The target is a Gnat family protein from Xylariales.

Target sequence: MSNGAFITEAGDFAAAACWELEDIHEGPRQDMNPDFVRTTRPIFTEFVENVETVKKAQLLPIAASMSQGRFWHLAMMARDPGVPYVKGAVRAILVPFMEKFTSEHQEGGPIPIWLEAGTEQAKSVYAHYGFREVGAWEVRGIKTWAMIYTGKPESSLPETMADLKN

Starting minibinder: MRELVFRGSRVRVYTVEELRERLVRAVVASGGPDLNGAFARILLQVLAEEGATEEEAVEEVLRYVR

The predicted pose of the binder on its target:
Amino acid sequence: MSNGAFITEAGDFAAAACWELEDIHEGPRQDMNPDFVRTTRPIFTEFVENVETVKKAQLLPIAASMSQGRFWHLAMMARDPGVPYVKGAVRAILVPFMEKFTSEHQEGGPIPIWLEAGTEQAKSVYAHYGFREVGAWEVRGIKTWAMIYTGKPESSLPETMADLKN
Amino acid sequence: MRELVFRGSRVRVYTVEELRERLVRAVVASGGPDLNGAFARILLQVLAEEGATEEEAVEEVLRYVR
Repeated sequence: MSNGAFITEAGDFAAAACWELEDIHEGPRQDMNPDFVRTTRPIFTEFVENVETVKKAQLLPIAASMSQGRFWHLAMMARDPGVPYVKGAVRAILVPFMEKFTSEHQEGGPIPIWLEAGTEQAKSVYAHYGFREVGAWEVRGIKTWAMIYTGKPESSLPETMADLKN
Repeated sequence: MRELVFRGSRVRVYTVEELRERLVRAVVASGGPDLNGAFARILLQVLAEEGATEEEAVEEVLRYVR
């Protein structure tokens, strides 16, 4: 079954992100042997349990209403530390896809976006782009924030038209 | 691979197959606190405590990314 996964990249890896289309009704991904994971990496089992708790409380009602249970997971975003900073690279790999996935005009209708931010800096970046925090937890003393984006607030006028009135 | 332009930046869109390892290497090289990848950050801390090499860390993180 195709999951609709993509990697978006700008500036020769000045920024890159992995997007995965998932279904809340299918539960947590089962790509790895769960007995192996529980034995070898119990910290991952703890992380997934926290994720699923917040998803059920906060994402499930949204995804069920908006997109028949589908959601985009921004699974990873990174910068190559050996690549110079490129202004606008993070914006370029996020904004067009946030707009596309949450658009009422895309095939199948709008689909919300979910992510787990791993630092306060990351949380602040996503909040700047319009994600809202819906939960947080700690595993091994490391805090994680769950965030959701459902689309821009409605506006009947483009910002450029407001500029023209001056 | 596909391309688009957003505010003067070229954005390349790939399927995950071959580029996933490149992304994971960037995550490992950054020491885990990327913009997203909260579990990868936690896993990398555990792997460092276990004395994993960079290549061992890449391999282990790839087990958790499709």

All structures and binding effects described here are computed predictions, not measurements.

## Candidate 1

Problem. The starting design is the first reference. Its Phe6 lies against the target's Arg91, Ala92, Val95 and Pro96, its Val11 against Ala92 and Phe97, and its Tyr64 against Met32, Val37, Arg41 and Phe44. What does Phe6Tyr/Val11Asp/Tyr64Leu do?

Solution. Predicted binding is reduced, and the pose shifts. Tyr6 moves to the target's Thr8, Glu9 and Phe97, Leu64 moves to Arg29 and Met76, and Asp11 finds no lasting partner. Burying a charge on a hydrophobic patch is probably costly, though any of the edits could contribute.

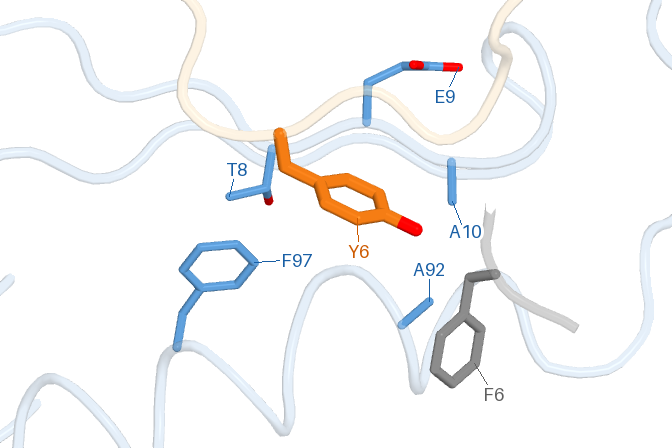
Phe6Tyr near the target's Thr8, Glu9 and Phe97, with the old binder overlaid on the new pose (old side chain gray, new orange, target blue). The close-ups each come from a single predicted structure, whose polar contacts are dashed; the discussion ignores those that don't recur across predictions.

## Candidate 2

Problem. The binder's Leu4 meets the target's Phe97, Asp34 grazes Met77, Thr119 and Ala122, and Glu60 forms a salt bridge with Arg41. How does Leu4Val/Asp34Asn/Glu60Trp rank?

Solution. It ranks worse. Trp60 rests on the target's Met32, Arg41 and Phe44, while Val4 hardly reaches Phe97 and Asn34 only brushes Gln121. The added aromatic surface may not repay the lost salt bridge and looser strand packing.

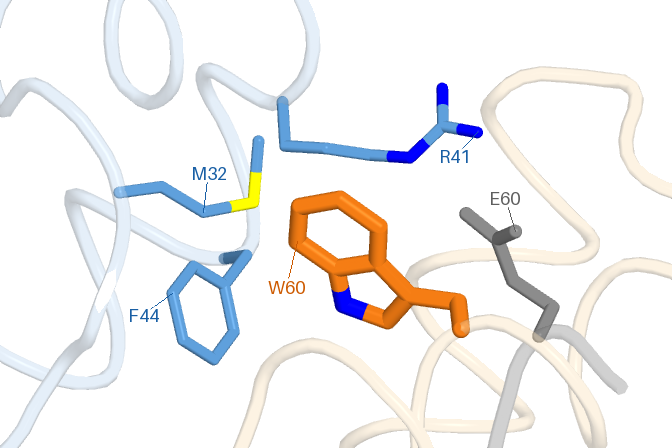
Glu60Trp beside the target's Met32, Arg41 and Phe44.

## Candidate 3

Problem. In the binder's central loop, Asp34 makes only light contact, and Gly37 skims the target's Ala75, Met76 and Glu116. What follows from Asp34Glu/Gly37Leu?

Solution. Predicted binding is improved, and this becomes the reference. Leu37 nestles among the target's Leu74, Ala75, Met76, Met77, Leu115 and Tyr126, and Glu34 pairs with Arg79. Backbone hydrogen bonds also appear from binder residues 36 and 38 to the target's Gly118 and Glu116. Leucine plausibly fills a hydrophobic pocket that glycine leaves empty, although neither edit is tested alone.

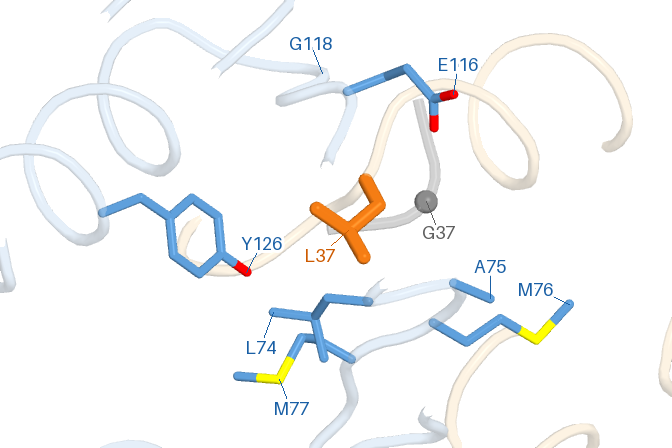
Gly37Leu among the target's Leu74, Met76, Met77 and Tyr126.

## Candidate 4

Problem. On the binder's first helix, Leu23 touches the target's Ile7, Phe13 and Cys18, and Ala26 touches Phe13. On the second, Ala38 meets Phe47, Glu116 and Thr144. How does Leu23Phe/Ala26Val/Ala38Ser fare?

Solution. It ranks better and is the new reference. Phe23 extends to the target's Ala16, Ala17, Met76 and Ala78, and Val26 adds Ala78, Arg79 and Asp80. Ser38 hydrogen-bonds to Thr144 and the Ala117 backbone. Fuller packing and a well-placed hydroxyl may both help.

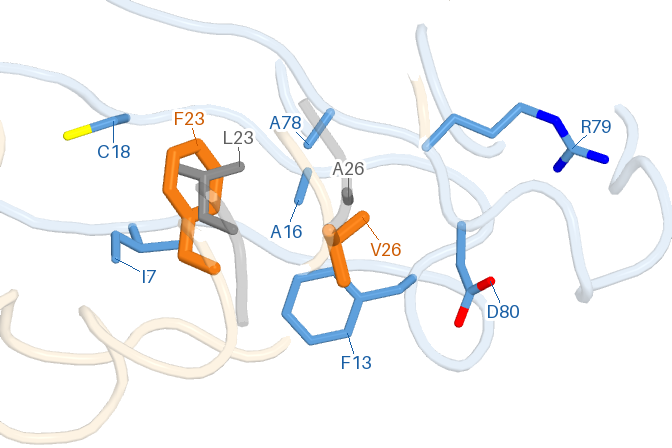
Leu23Phe/Ala26Val against the target's Ile7, Phe13, Cys18 and Ala78.

## Candidate 5

Problem. The binder's Asn36 shares a backbone hydrogen bond with the target's Gly118, and its second-helix Glu50 pairs with Arg41. What is the effect of Asn36Ala/Glu50Arg?

Solution. The candidate ranks worse. Ala36 keeps the backbone bond, but Arg50 gives up the salt bridge and merely grazes the target's Ile43. Reversing the charge near a target arginine is the likelier cause.

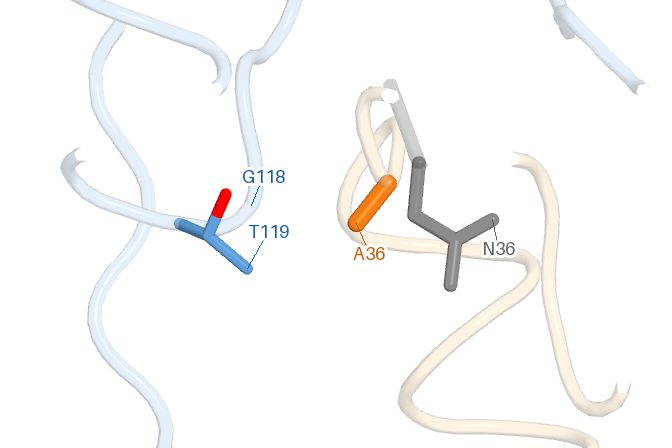
Asn36Ala beside the target's Gly118 and Thr119.

## Candidate 6

Problem. The binder's Phe23 covers the target's sheet around Cys18, Leu37 occupies the pocket by Tyr126, and Gln45 brushes Ile142. Where does Phe23Tyr/Leu37Arg/Gln45Met rank?

Solution. Predicted binding is greatly reduced. Tyr23 hydrogen-bonds to the target's backbone at Cys18, Ala75 and Met76, and Met45 leans on Ile142. Arg37, however, loses the pocket packing, and the neighboring bonds to the target's Ala117 and Gly118 disappear. A charged side chain probably cannot settle in this nonpolar site.

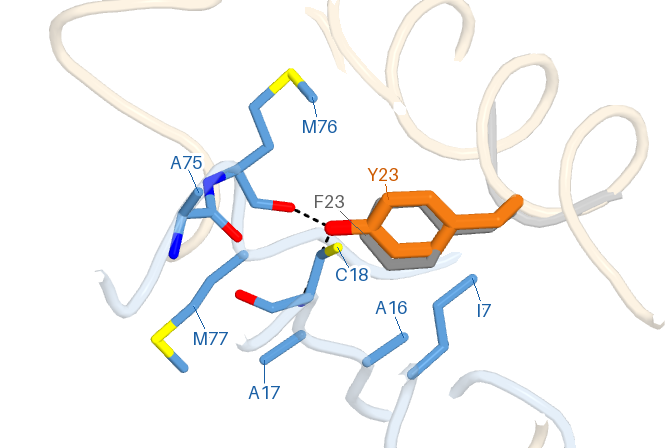
Phe23Tyr near the target's Cys18, Ala75 and Met76.

## Candidate 7

Problem. The binder's Glu34 now meets the target's Gln121 and Ala122. Leu35 touches Met77, Val90 and Val125 and hydrogen-bonds through its backbone to Tyr126, while Tyr64 rests on Asp31. What does Glu34Met/Leu35Phe/Tyr64His do?

Solution. It ranks far worse. Met34 loses a backbone bond to the target's Ala122, Phe35 swings from Tyr126 toward Ala78 and Arg79, and His64 moves to Phe36. The loop may be displaced, but the edit at 64 could also matter.

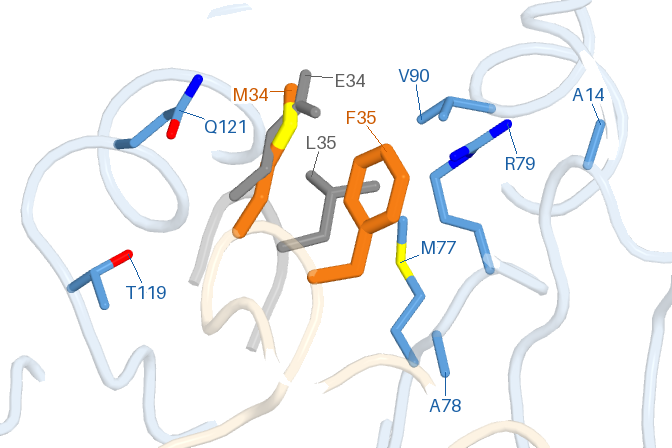
Glu34Met/Leu35Phe near the target's Met77, Arg79, Val90 and Gln121.

## Candidate 8

Problem. The binder's Leu4 touches the target's Phe97, Glu34 adjoins Gln121 and Ala122, and second-helix Phe39 sits against Phe44, Phe47 and Met76. How does Leu4Phe/Glu34Ile/Phe39Ile compare?

Solution. Predicted binding is reduced. Phe4 adds the target's Pro96, but Ile34 makes only faint contact, Ile39 misses Met76, and the binder's Leu37 slips from Leu74 and Leu115. Looser central packing may outweigh the gain at the edge.

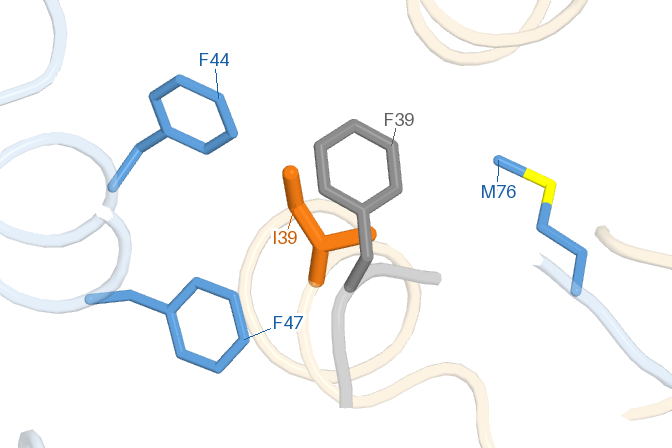
Phe39Ile facing the target's Phe44, Phe47 and Met76.

## Candidate 9

Problem. The binder's Phe23 spans the target's Ile7, Phe13, Cys18 and Met76, and Leu37 reaches Leu74, Leu115 and Tyr126. What happens with Phe23Val/Leu37Met?

Solution. This pair ranks far worse. Val23 retains only the target's Ile7 and Phe13, Met37 only Ala75 and Met76, and hydrogen bonds around the loop vanish. Both replacements are hydrophobic, so size and shape appear to matter too.

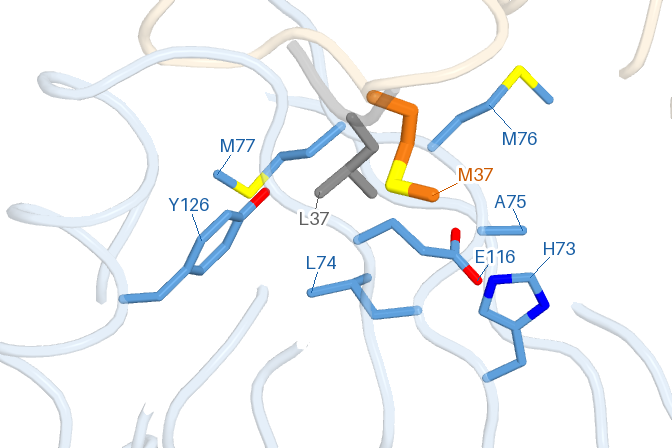
Leu37Met near the target's Leu74, Ala75, Met76 and Tyr126.

## Candidate 10

Problem. Gln45, on the binder's second helix, makes only glancing contact with the target's Ile142. How does Gln45Tyr rank?

Solution. Predicted binding is improved, making this the reference. Tyr45 lies against the target's Ile142 and Arg140 and hydrogen-bonds to the latter. This lone edit earns the credit, probably because a ring with a polar tip suits both neighbors.

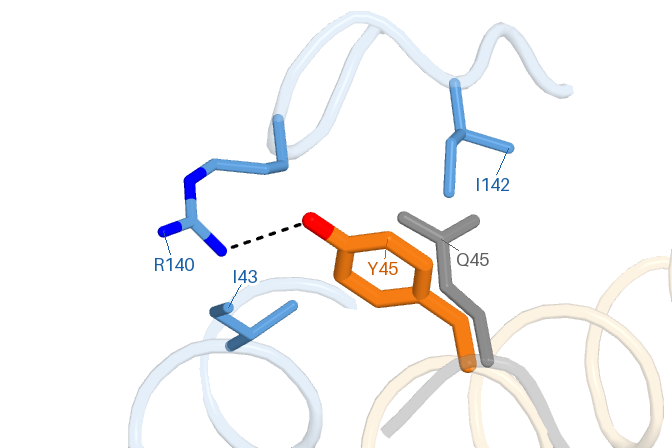
Gln45Tyr beside the target's Arg140 and Ile142.

## Candidate 11

Problem. Val13, on the binder's second strand, touches the target's Phe6 and Phe97, and third-helix Tyr64 now touches Met32 and Phe44. What comes of Val13Leu/Tyr64His?

Solution. Predicted binding is sharply reduced. Leu13 keeps the same partners, and His64 loses only the target's Met32. These small contact changes do not explain so large a drop.

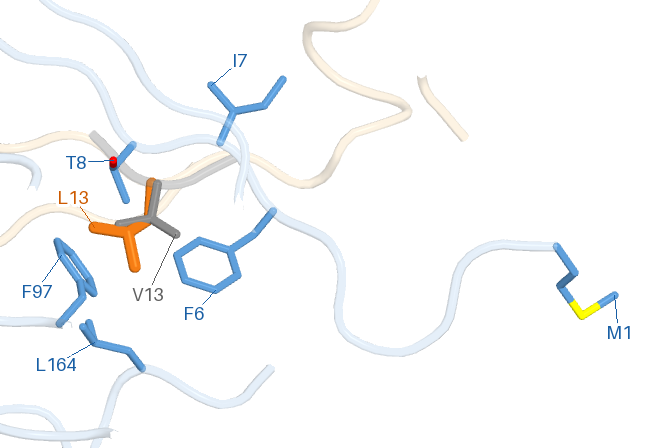
Val13Leu beside the target's Phe6 and Phe97.

## Candidate 12

Problem. The binder's Arg7 sits near the target's like-charged Arg91, Arg22 rests on Phe13, and Leu47 grazes Arg41. How does Arg7Val/Arg22Lys/Leu47Gly fare?

Solution. It ranks far worse, and its placement is too uncertain to assign contacts. Glycine at 47 might destabilize the binder's second helix, but that is conjecture.

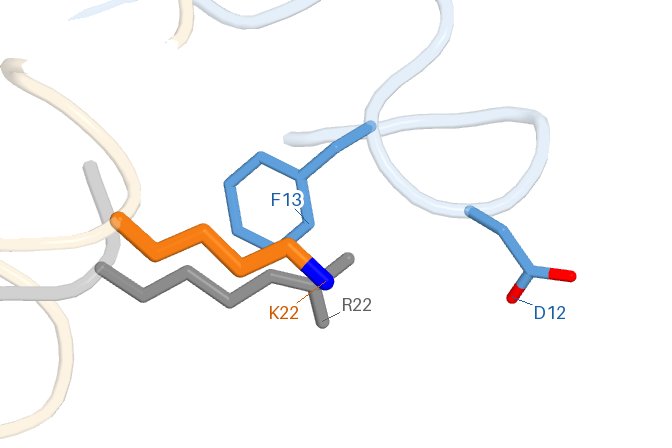
Arg22Lys near the target's Asp12 and Phe13.

## Candidate 13

Problem. The binder's loop residue Arg7 brings a positive charge close to the target's Arg91. What does Arg7Thr do?

Solution. Predicted binding is essentially unchanged, and the reference stays. Thr7 has no persistent target contact. The repulsion it removes is presumably weak, perhaps screened by solvent.

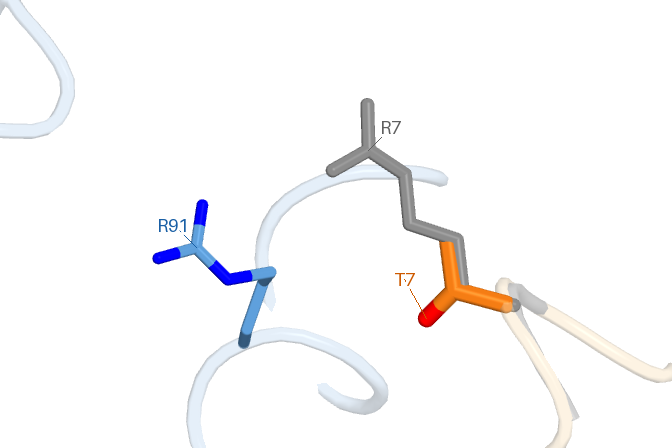
Arg7Thr near the target's Arg91.

## Candidate 14

Problem. The binder's Leu19 touches the target's Ile7 and Phe13, Ser30 skims Arg79 and Pro81, and Phe39 meets Phe44, Phe47 and Met76. Where does Leu19Phe/Ser30Asp/Phe39Ala rank?

Solution. The result ranks far worse. Asp30 gains a hydrogen bond to the target's Arg79 backbone, but Phe19 loses Ile7 and Ala39 keeps only Phe47. Removing the ring at 39 likely leaves a cavity, in keeping with candidate 8, though neither candidate isolates it.

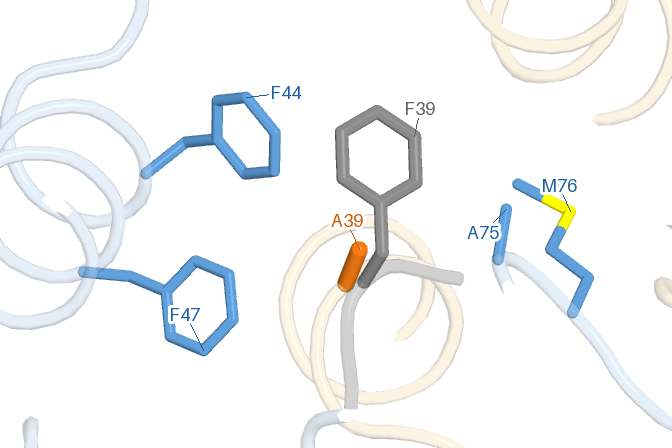
Phe39Ala facing the target's Phe44, Phe47 and Met76.

## Candidate 15

Problem. Arg10, on the binder's second strand, lightly touches the target's Glu9, Ala10 and Gly11. What is the effect of Arg10Ala?

Solution. It ranks about the same and is not kept. Ala10 still brushes the target's Glu9 and Ala10, suggesting that the long side chain contributes little.

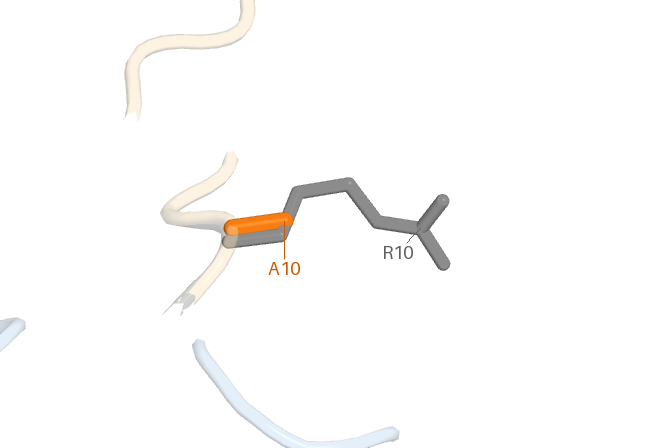
Arg10Ala, with no target residue close enough to draw.

## Candidate 16

Problem. The binder's terminal Arg66 lies near the target's like-charged Arg29. How does Arg66Phe compare?

Solution. Predicted binding is reduced. Phe66 settles on the target's Cys18 and Met76, while the binder's Val61 loses Met76. The ring may simply displace existing packing, but the contacts offer no clear explanation.

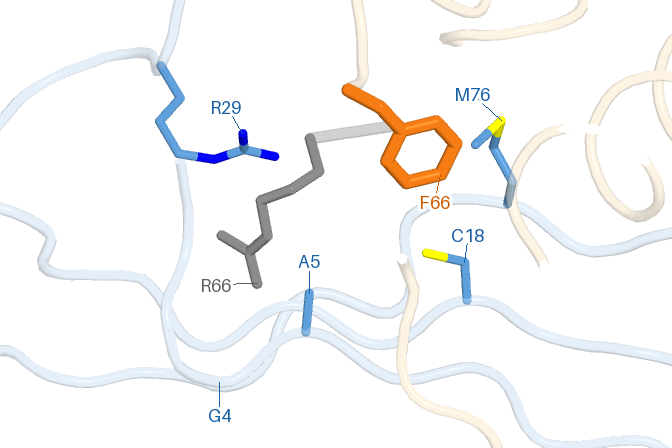
Arg66Phe near the target's Cys18, Arg29 and Met76.

## Candidate 17

Problem. The binder's Val13 touches the target's Phe6 and Phe97, Glu49 forms a salt bridge with Arg140, and Arg66 neighbors Arg29. What follows from Val13Ile/Glu49Met/Arg66Glu?

Solution. It ranks worse. Ile13 keeps its partners, Met49 turns to the target's Ile43, and Glu66 meets another like charge in Asp31. The target's Arg140 loses both its salt bridge and its hydrogen bond with the binder's Tyr45, a plausible cause.

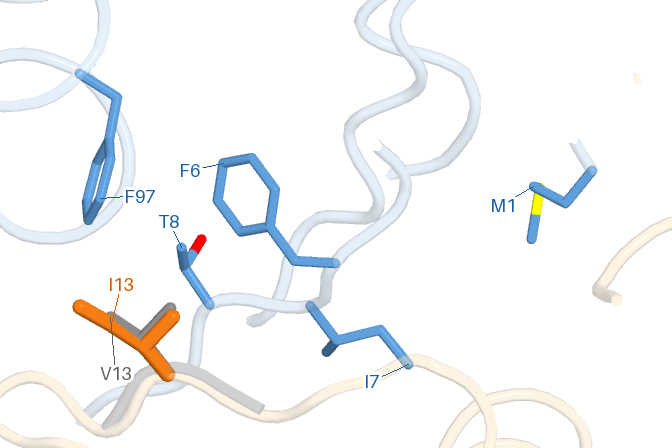
Val13Ile beside the target's Phe6 and Phe97.

## The final design

The best design is candidate 10, which carries Leu23Phe/Ala26Val/Asp34Glu/Gly37Leu/Ala38Ser/Gln45Tyr. It ranks far better than the start, and its interface is predicted with confidence.

Final sequence: MRELVFRGSRVRVYTVEELRERFVRVVVASGGPELNLSFARILLYVLAEEGATEEEAVEEVLRYVR

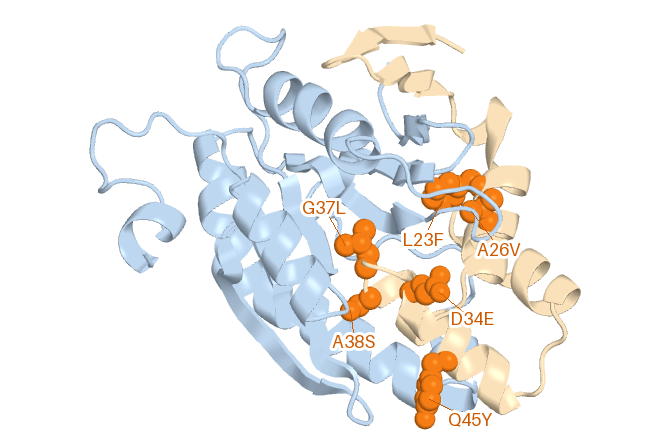
The final complex, with the target pale blue, the binder pale orange and side chains that differ from the start as orange spheres.

The predictions favor a closely fitted hydrophobic center, though most of the evidence comes from combined edits. That means leucine at binder position 37 for the pocket by the target's Leu74, Leu115 and Tyr126, phenylalanine at 23 over Phe13, Cys18 and Met76, and phenylalanine at 39 against Phe44 and Phe47. Valine at 26 extends the packing, and the binder's Leu4, Phe6, Val11 and Val13 cover the patch around the target's Phe97.

The favored polar groups are a small hydroxyl at binder position 38 for the target's Thr144 and Ala117 backbone, tyrosine at 45 and glutamate at 49 for Arg140, and glutamates at 50 and 60 for Arg41. Binder positions 7 and 10 each tolerate a smaller residue, without predicted gain.

The predictions argue against charges at binder positions 11 and 37, smaller side chains at 23 and 39, and giving up the acidic partners of the target's arginines. Every candidate that replaces the binder's Tyr64 or Arg66 also ranks worse, so extra contacts or the removal of a like charge should not be assumed to help.